The target is an L,D-TPase catalytic domain-containing protein from Candidatus Yanofskybacteria: MIRKYAIFGAICFSFLFAYSASASSAGEIAYSDDGKPLPVSDPAMGPQTAPIPPNALNLPKKIVVDLSTQSLSYYYGDQYKVGEFKISSGLPRTPTPVGTFQIQSKIPIKAYAGRNYYLPNTKWNLKITSAGHYIHGAYWHNNFGRPMSHGCVNVSYADMSSLYSFADVGTSVIIRR

The starting design was a minibinder of 72 residues with three helices: QDEYYEQFIRLMQEGMEEGGEDDRPPTPSEAREMDSLVERIMENGLDSLSEQQRERIKTFARRFGNYMRRNQ

In silico complex, binder last:
């Protein structure tokens, strides 16, 4: 039961800085011919998937969360997988909802509060339900591959930065067992 | 700044690793204090906090770390 988080989350988050102004502090990395950075050790490239052709970048984006495998994969269209990684979804008492959703908003930084926790300054938040379920980065655990959350989809910071850059408002999110 | 955010994350992780049995949930006043302290770190870095203020963040993090371990 979580009654204190609504007061905290709504008031404190509105004007936290988007301090990703220095997001490129790691310096230059390899670039495609259209000037976009190429990820190093891209999970979408193993096992030896074909490169994503430039014209696929205009296809509708899709995110698939598989609760049975605790994994997330994301695509251009139905067939061009960009990446896949382990996640942590909701515990049995606070399950992550199954169904088809869309990203409603992208919030660079927010706090998560509940009855027994307060997790300030969490990066890369994708709202997927009006009830307040998110796909977001998690700095407080590394148990990805096992349910751990109060309903949100927890992603490692290493994986979430790429997913956040990929996702748009309106991107389809399919959560299945 | 990325550096200030990294300082904040490291302090939280240090607190969560300290262990113990105290997993008391935060009060609304404690949550507001945490918001204020985190905002100062993001604006001015960890060095803008006193040792007592850093310890309060670590206490907050320790309680959450204890809560997570109990509920795994």
């Amino acid at each position: 039961m979580i009654r204190k988080y609504a007061i905290f989350g709504a008031i404190c988050f509105s004007f936290l800085f988007a301090y990703s102004a220095s997001a490129s502090s790691a310096g230059e990395i390899a670039y495609s011919d259209d000037g976009k950075p190429l990820p190093v050790s891209d999970p979408a490239m193993g096992p030896q998937t074909a490169p994503i052709p430039p014209n696929a970048l205009n296809l509708p984006k899709k995110i698939v969360v598989d609760l049975s495998t605790q994994s997330l994969s994301y695509y251009y269209g139905d067939q061009y997988k960009v990446g896949e990684f382990k996640i942590s979804s909701g515990l049995p008492r606070t399950p992550t909802p199954v169904g088809t959703f869309q990203i409603q908003s992208k919030i660079p930084i927010k706090a998560y509060a509940g009855r027994n926790y307060y997790l300030p300054n969490t990066k890369w938040n994708l709202k997927i339900t009006s009830a307040g379920h998110y796909i977001h980065g998690a700095y407080w655990h590394n148990n990805f591959g096992r349910p751990m959350s109060h309903g949100c989809v927890n992603v490692s910071y290493a994986d979430m930065s790429s997913l956040y850059s990929f996702a748009d408002v309106g991107t389809s999110v399919i959560i299945r067992r | 700044q990325d550096e200030y955010y990294e300082q904040f994350i490291r302090l939280m992780q240090e607190g969560m690793e300290e262990g113990g049995e105290d997993d008391r949930p935060p009060t609304p006043s404690e949550a507001r204090e945490m918001d204020s302290l985190v905002e100062r770190i993001m604006e001015n870095g960890l060095d803008s906090l006193s040792e007592q203020q850093r310890e309060r963040i670590k206490t907050f993090a320790r309680r959450f770390g204890n809560y997570m371990r109990r509920n795994q």

The site of interest centred on target residues A113 to K123, a stretch of strand and loop that includes Y117, Y118 and P120. It also took in the target's Y139, W140 and Y157, along with I2 and S14 to F17 near the N-terminus. All structures and outcomes here are predictions, with no measured affinities behind them. The starting design, which could not be placed reliably on the target, served initially as the best design so far.

Candidate 1, with the binder replacements D2->V/V38->F, scored below the start. Helix 1 lost a charge and helix 2 gained an aromatic ring, but neither design had a dependable pose, so contacts could not explain the drop.

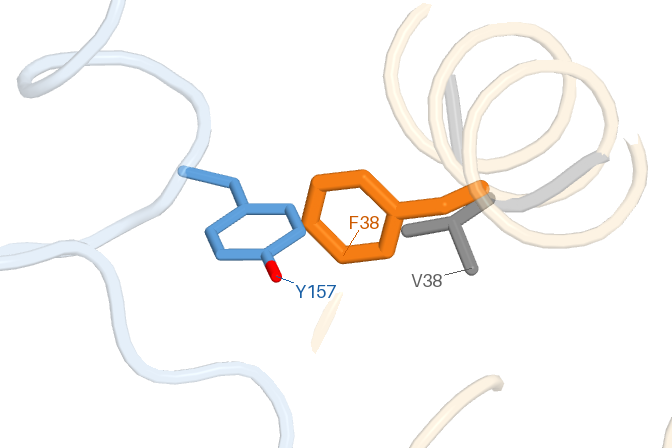
Binder V38->F near target Y157, with the old side chain gray, the new one orange and the target's residues blue. Each close-up shows one of several predicted models, with close polar atoms joined by dashes; some don't hold up in repeat predictions, and the text doesn't count them.

Candidate 2, V38->A alone, scored about level with the start. Trimming this helix 2 side chain to a methyl group left the placement uncertain, and the replacement was not kept.

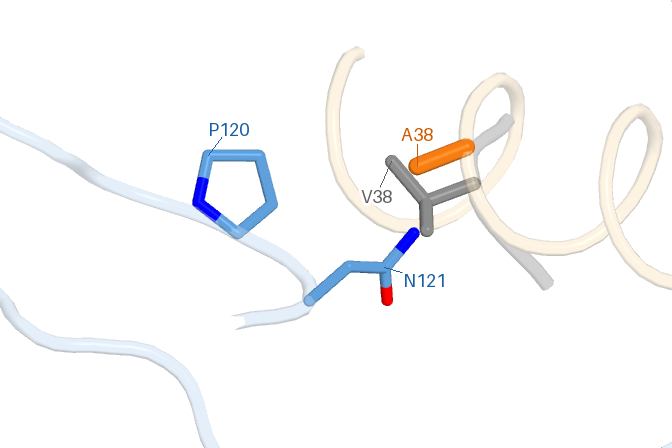
Binder V38->A with target P120 and N121.

In candidate 3, A31->P/E43->P was expected to hurt. Proline lacks the backbone NH that a helix uses for hydrogen bonding, so two of them may have disrupted helix 2. There was no reliable interface to inspect.

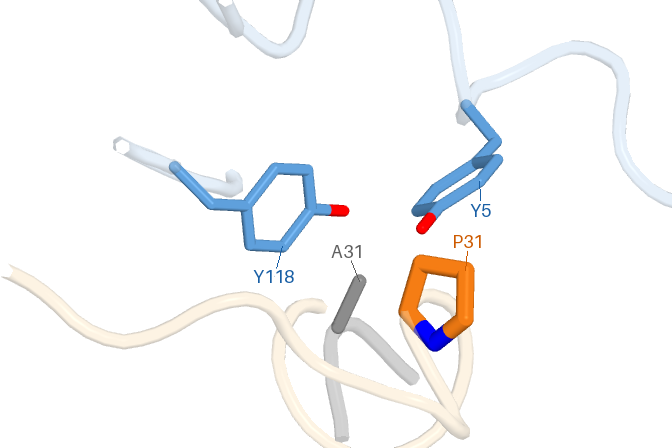
Binder A31->P with target Y5 and Y118.

Candidate 4 combined M34->F/Y67->E and scored below the start. It added a ring to helix 2 and exchanged one for an acid in helix 3. With the pose still unresolved, the loss could not be traced to either replacement.

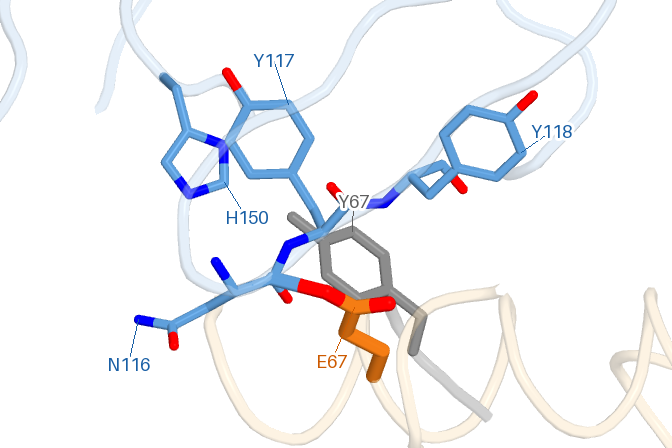
Binder Y67->E with target N116, Y117, Y118 and H150.

E43->D, candidate 5, made no appreciable difference. It preserved the negative charge on helix 2 while shortening the side chain by one carbon, and the binder still found no definite placement.

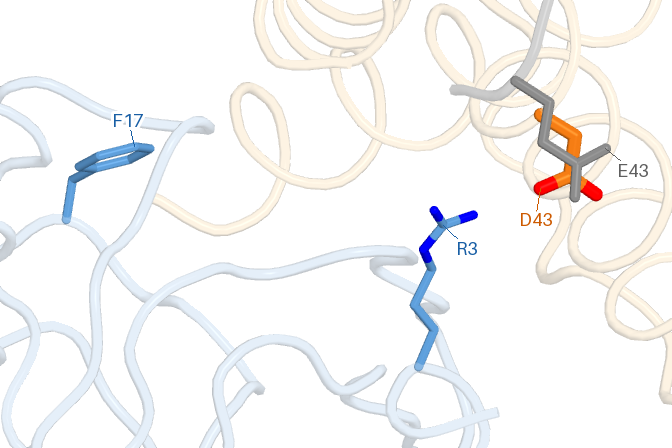
Binder E43->D with target R3 and F17.

Candidate 6, M42->W, was expected to hurt. A flexible methionine in helix 2 became a large, rigid indole, which may have been harder to accommodate, although no trustworthy pose showed this.

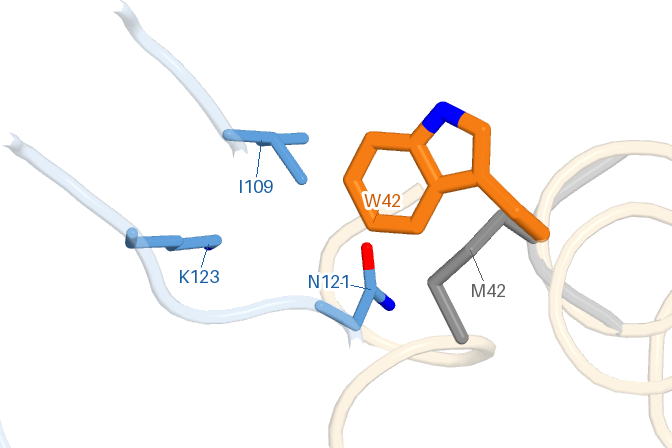
Binder M42->W with target I109, N121 and K123.

With Y5->M/M42->F, candidate 7 scored below the start. It removed a ring from helix 1 and added one to helix 2 without settling the pose. Both aromatics tried at position 42 thus accompanied a loss, though here the missing tyrosine could also have been responsible. The start remained the best design so far.

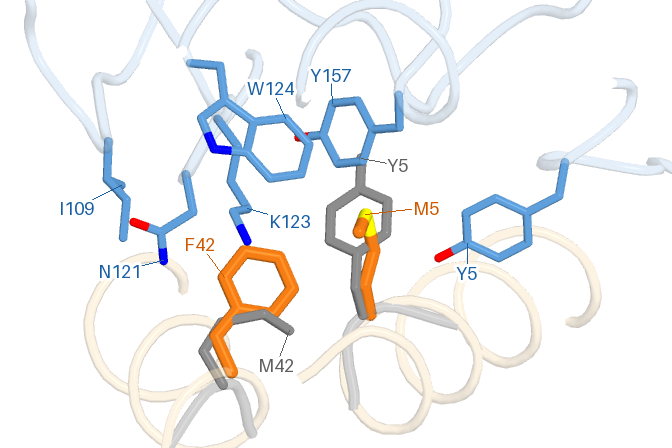
Binder Y5->M/M42->F with the target's own Y5, I109, N121, K123, W124 and Y157.

Candidate 8, M34->L/F64->Q, scored far above the start and became the best design so far. A credible pose now appeared: binder L34 in helix 2 rested against target Y118 and P120, while binder Q64 in helix 3 lay against target Y117. Leucine's branched hydrocarbon suits the faces of tyrosine and proline rings, and glutamine can lie along a ring while keeping its amide in water. Because the two replacements arrived together, neither could take the credit alone. Both were carried forward.

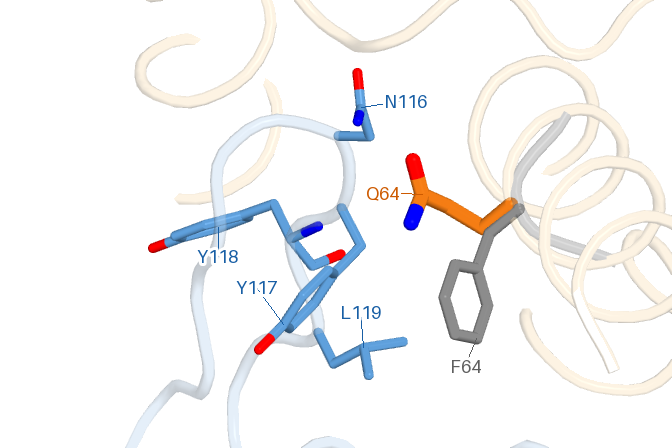
Binder F64->Q with target N116, Y117, Y118 and L119.

Candidate 9 added R24->T, which was expected to help greatly and was kept. Position 24 lay in the loop between helices 1 and 2, where neither arginine nor threonine made lasting contact with the target. The pose shifted, however, and nearby binder P26 came to rest on target Y117. The benefit was therefore probably indirect, perhaps because a short, branched residue changed the loop's preferred shape.

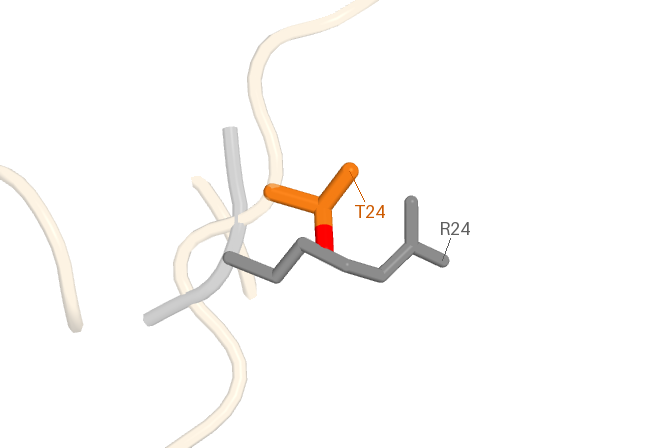
Binder R24->T, with no target residue near enough to be drawn.

Candidate 10, I9->R, scored far below the best design so far. The helix 1 isoleucine had touched target Y139, and arginine reached both Y139 and Y157. Elsewhere, binder L34 gained contact with target Y118 as binder Q64 lost it. Reaching an extra residue did not pay, possibly because a charged group among these rings gave up water without adequate compensation.

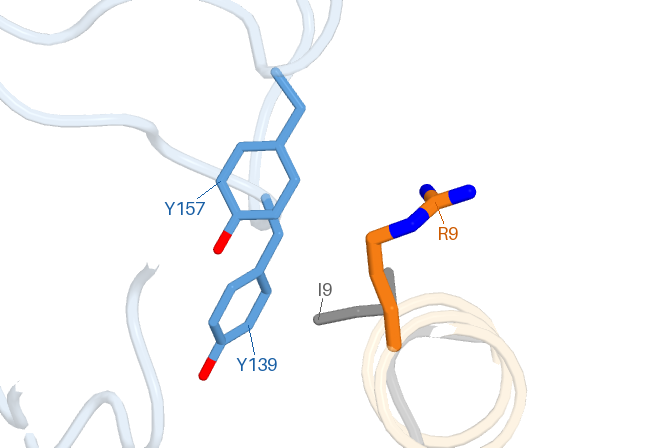
Binder I9->R with target Y139 and Y157.

For candidate 11, Y67->H left the score essentially unchanged. Both rings leaned from helix 3 onto target N116, suggesting that the smaller histidine was enough for this contact. Tyrosine was retained.

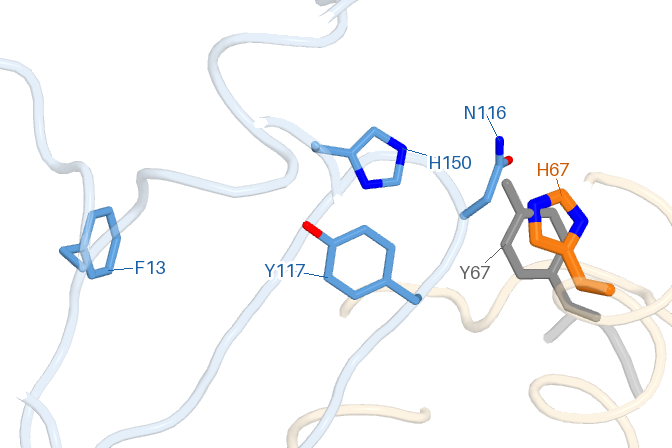
Binder Y67->H with target F13, N116, Y117 and H150.

F8->W, in candidate 12, was expected to hurt badly. Phenylalanine and tryptophan at this helix 1 position met the same target residues, P120, N121 and Y139, so the contacts did not explain the loss. The larger ring may have fitted the same space less comfortably.

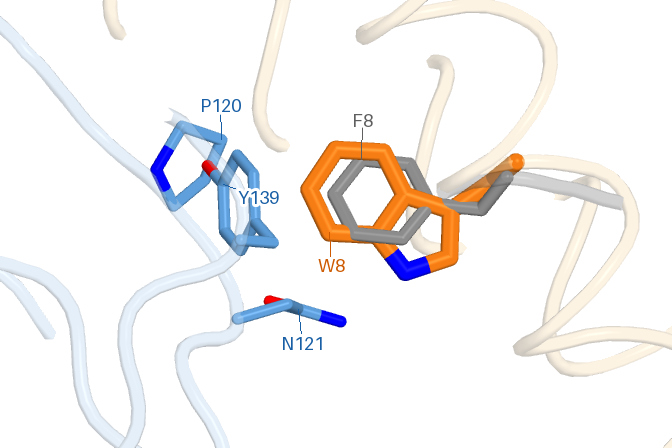
Binder F8->W with target P120, N121 and Y139.

Candidate 13 carried A31->R/E43->K, both in helix 2, and scored above the best design so far, taking its place. Binder A31 had touched only target Y118. Arginine kept that contact and added hydrogen bonds to the backbone of target G114 and R115, a natural role for a long side chain tipped with donors. Position 43 had no persistent contact before or after. As the pose shifted, binder L34 gained contact with target Y118, while binder P26 left target Y117 and binder Q64 left target Y118. The new hydrogen bonds offered a plausible explanation, but neither replacement was tested alone, and the charge reversal at 43 may have contributed.

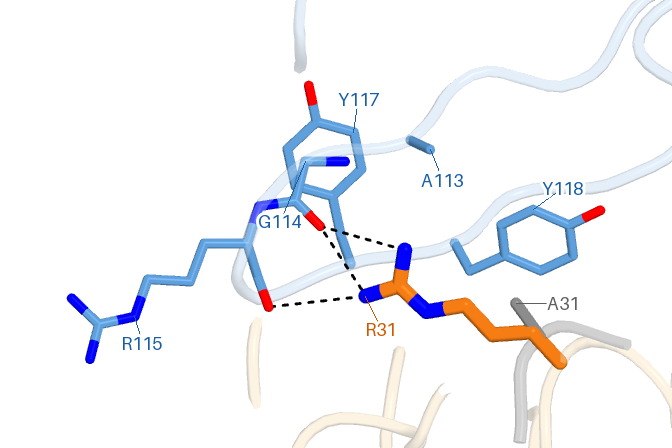
Binder A31->R with target A113, G114, R115, Y117 and Y118.

Candidate 14, Q64->M, scored on a par with the best design so far. Glutamine had touched target Y117, whereas methionine spread across Y117, Y118 and L119. The binder moved, bringing its F8 onto target Y139 and its P26 onto target Y117, but taking its L34 off target Y118. These gains and losses may have cancelled, and glutamine stayed.

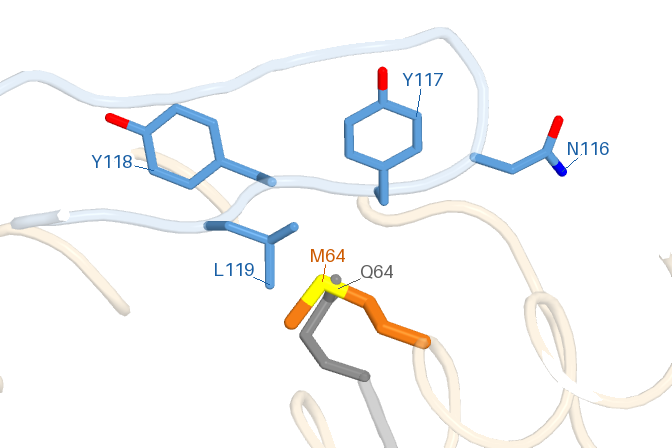
Binder Q64->M with target N116, Y117, Y118 and L119.

Candidate 15, L34->D/Q72->M, scored far below the best design so far. Where leucine had covered target Y118 and P120, aspartate held no stable contact. At the binder's C-terminus, residue 72 moved from target L16 to M148, S149 and H150. In the altered pose, binder F60 took up target Y118 and P120, binder R31 lost its hydrogen bond to target G114, and binder V38 parted from target N121. A short, charged side chain facing two rings was a likely cause, though its effect was not separated from that of M72.

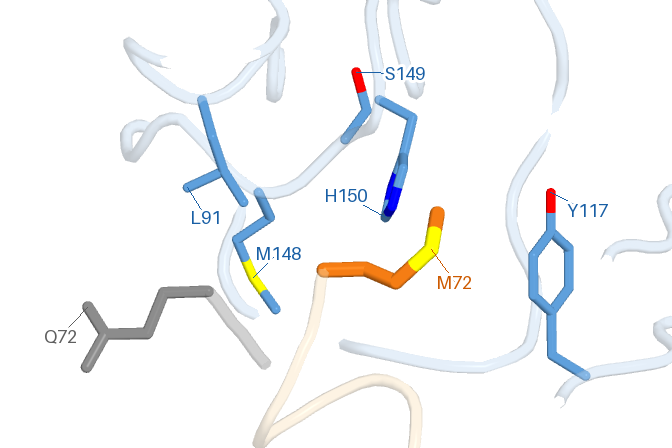
Binder Q72->M with target L91, Y117, M148, S149 and H150.

In candidate 16, D35->E was expected to hurt. Either acid, projecting from helix 2, lay against target Y118 and hydrogen-bonded to it, so the contacts alone gave no reason. The pose did shift, suggesting that the extra carbon preserved the bond at some cost to the surrounding fit.

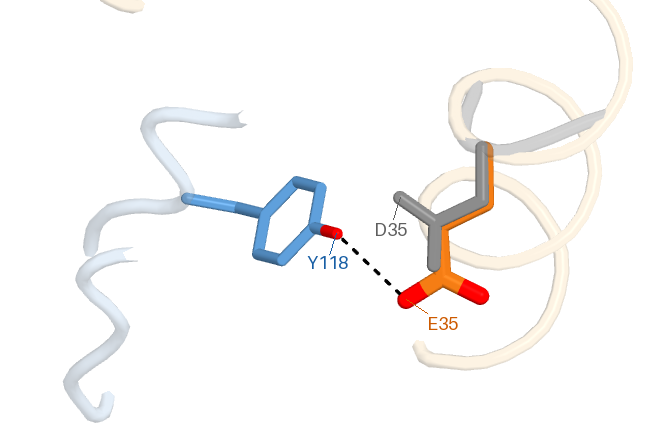
Binder D35->E with target Y118.

The best design overall was candidate 13, which carried R24->T/A31->R/M34->L/E43->K/F64->Q, scored far above the start and had a confidently predicted interface: QDEYYEQFIRLMQEGMEEGGEDDTPPTPSERRELDSLVERIMKNGLDSLSEQQRERIKTFARRQGNYMRRNQ

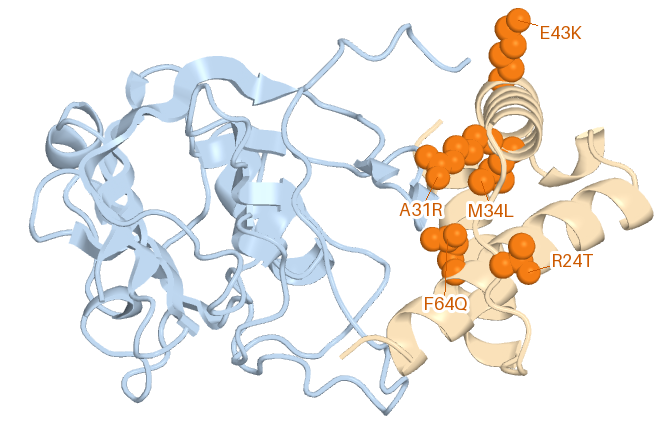
The whole final complex, with the target pale blue, the binder pale orange and the side chains that differ from the start as orange spheres.

Against this target, the predictions favored a binder that covered the tyrosine-rich site with closely fitted side chains and added hydrogen bonds around them. On helix 2, that meant a nonpolar leucine at 34 against target Y118 and P120, a short aspartate at 35 bonding to Y118, and an arginine at 31 reaching the backbone of target G114 and R115. On helix 1, it meant phenylalanine at 8 against target P120 and N121, and isoleucine at 9 against target Y139 and Y157. Binder Y5 and Q13 supplied further modelled hydrogen bonds, and binder M68 in helix 3 met target F15, L16, L119 and W140, though none of these three was varied alone.

Two helix 3 positions appeared tolerant, accepting glutamine or methionine at 64 beside target Y117, and tyrosine or histidine at 67 beside target N116. In the binder's loop, threonine was strongly preferred to arginine at 24 despite making no lasting contact. The predictions argued against extra bulk at 8, arginine at 9 and a longer acid at 35, and, from paired replacements only, against an acid at 34 or prolines within helix 2. Throughout, suitable size and chemistry seemed to matter more than how many target residues a side chain reached.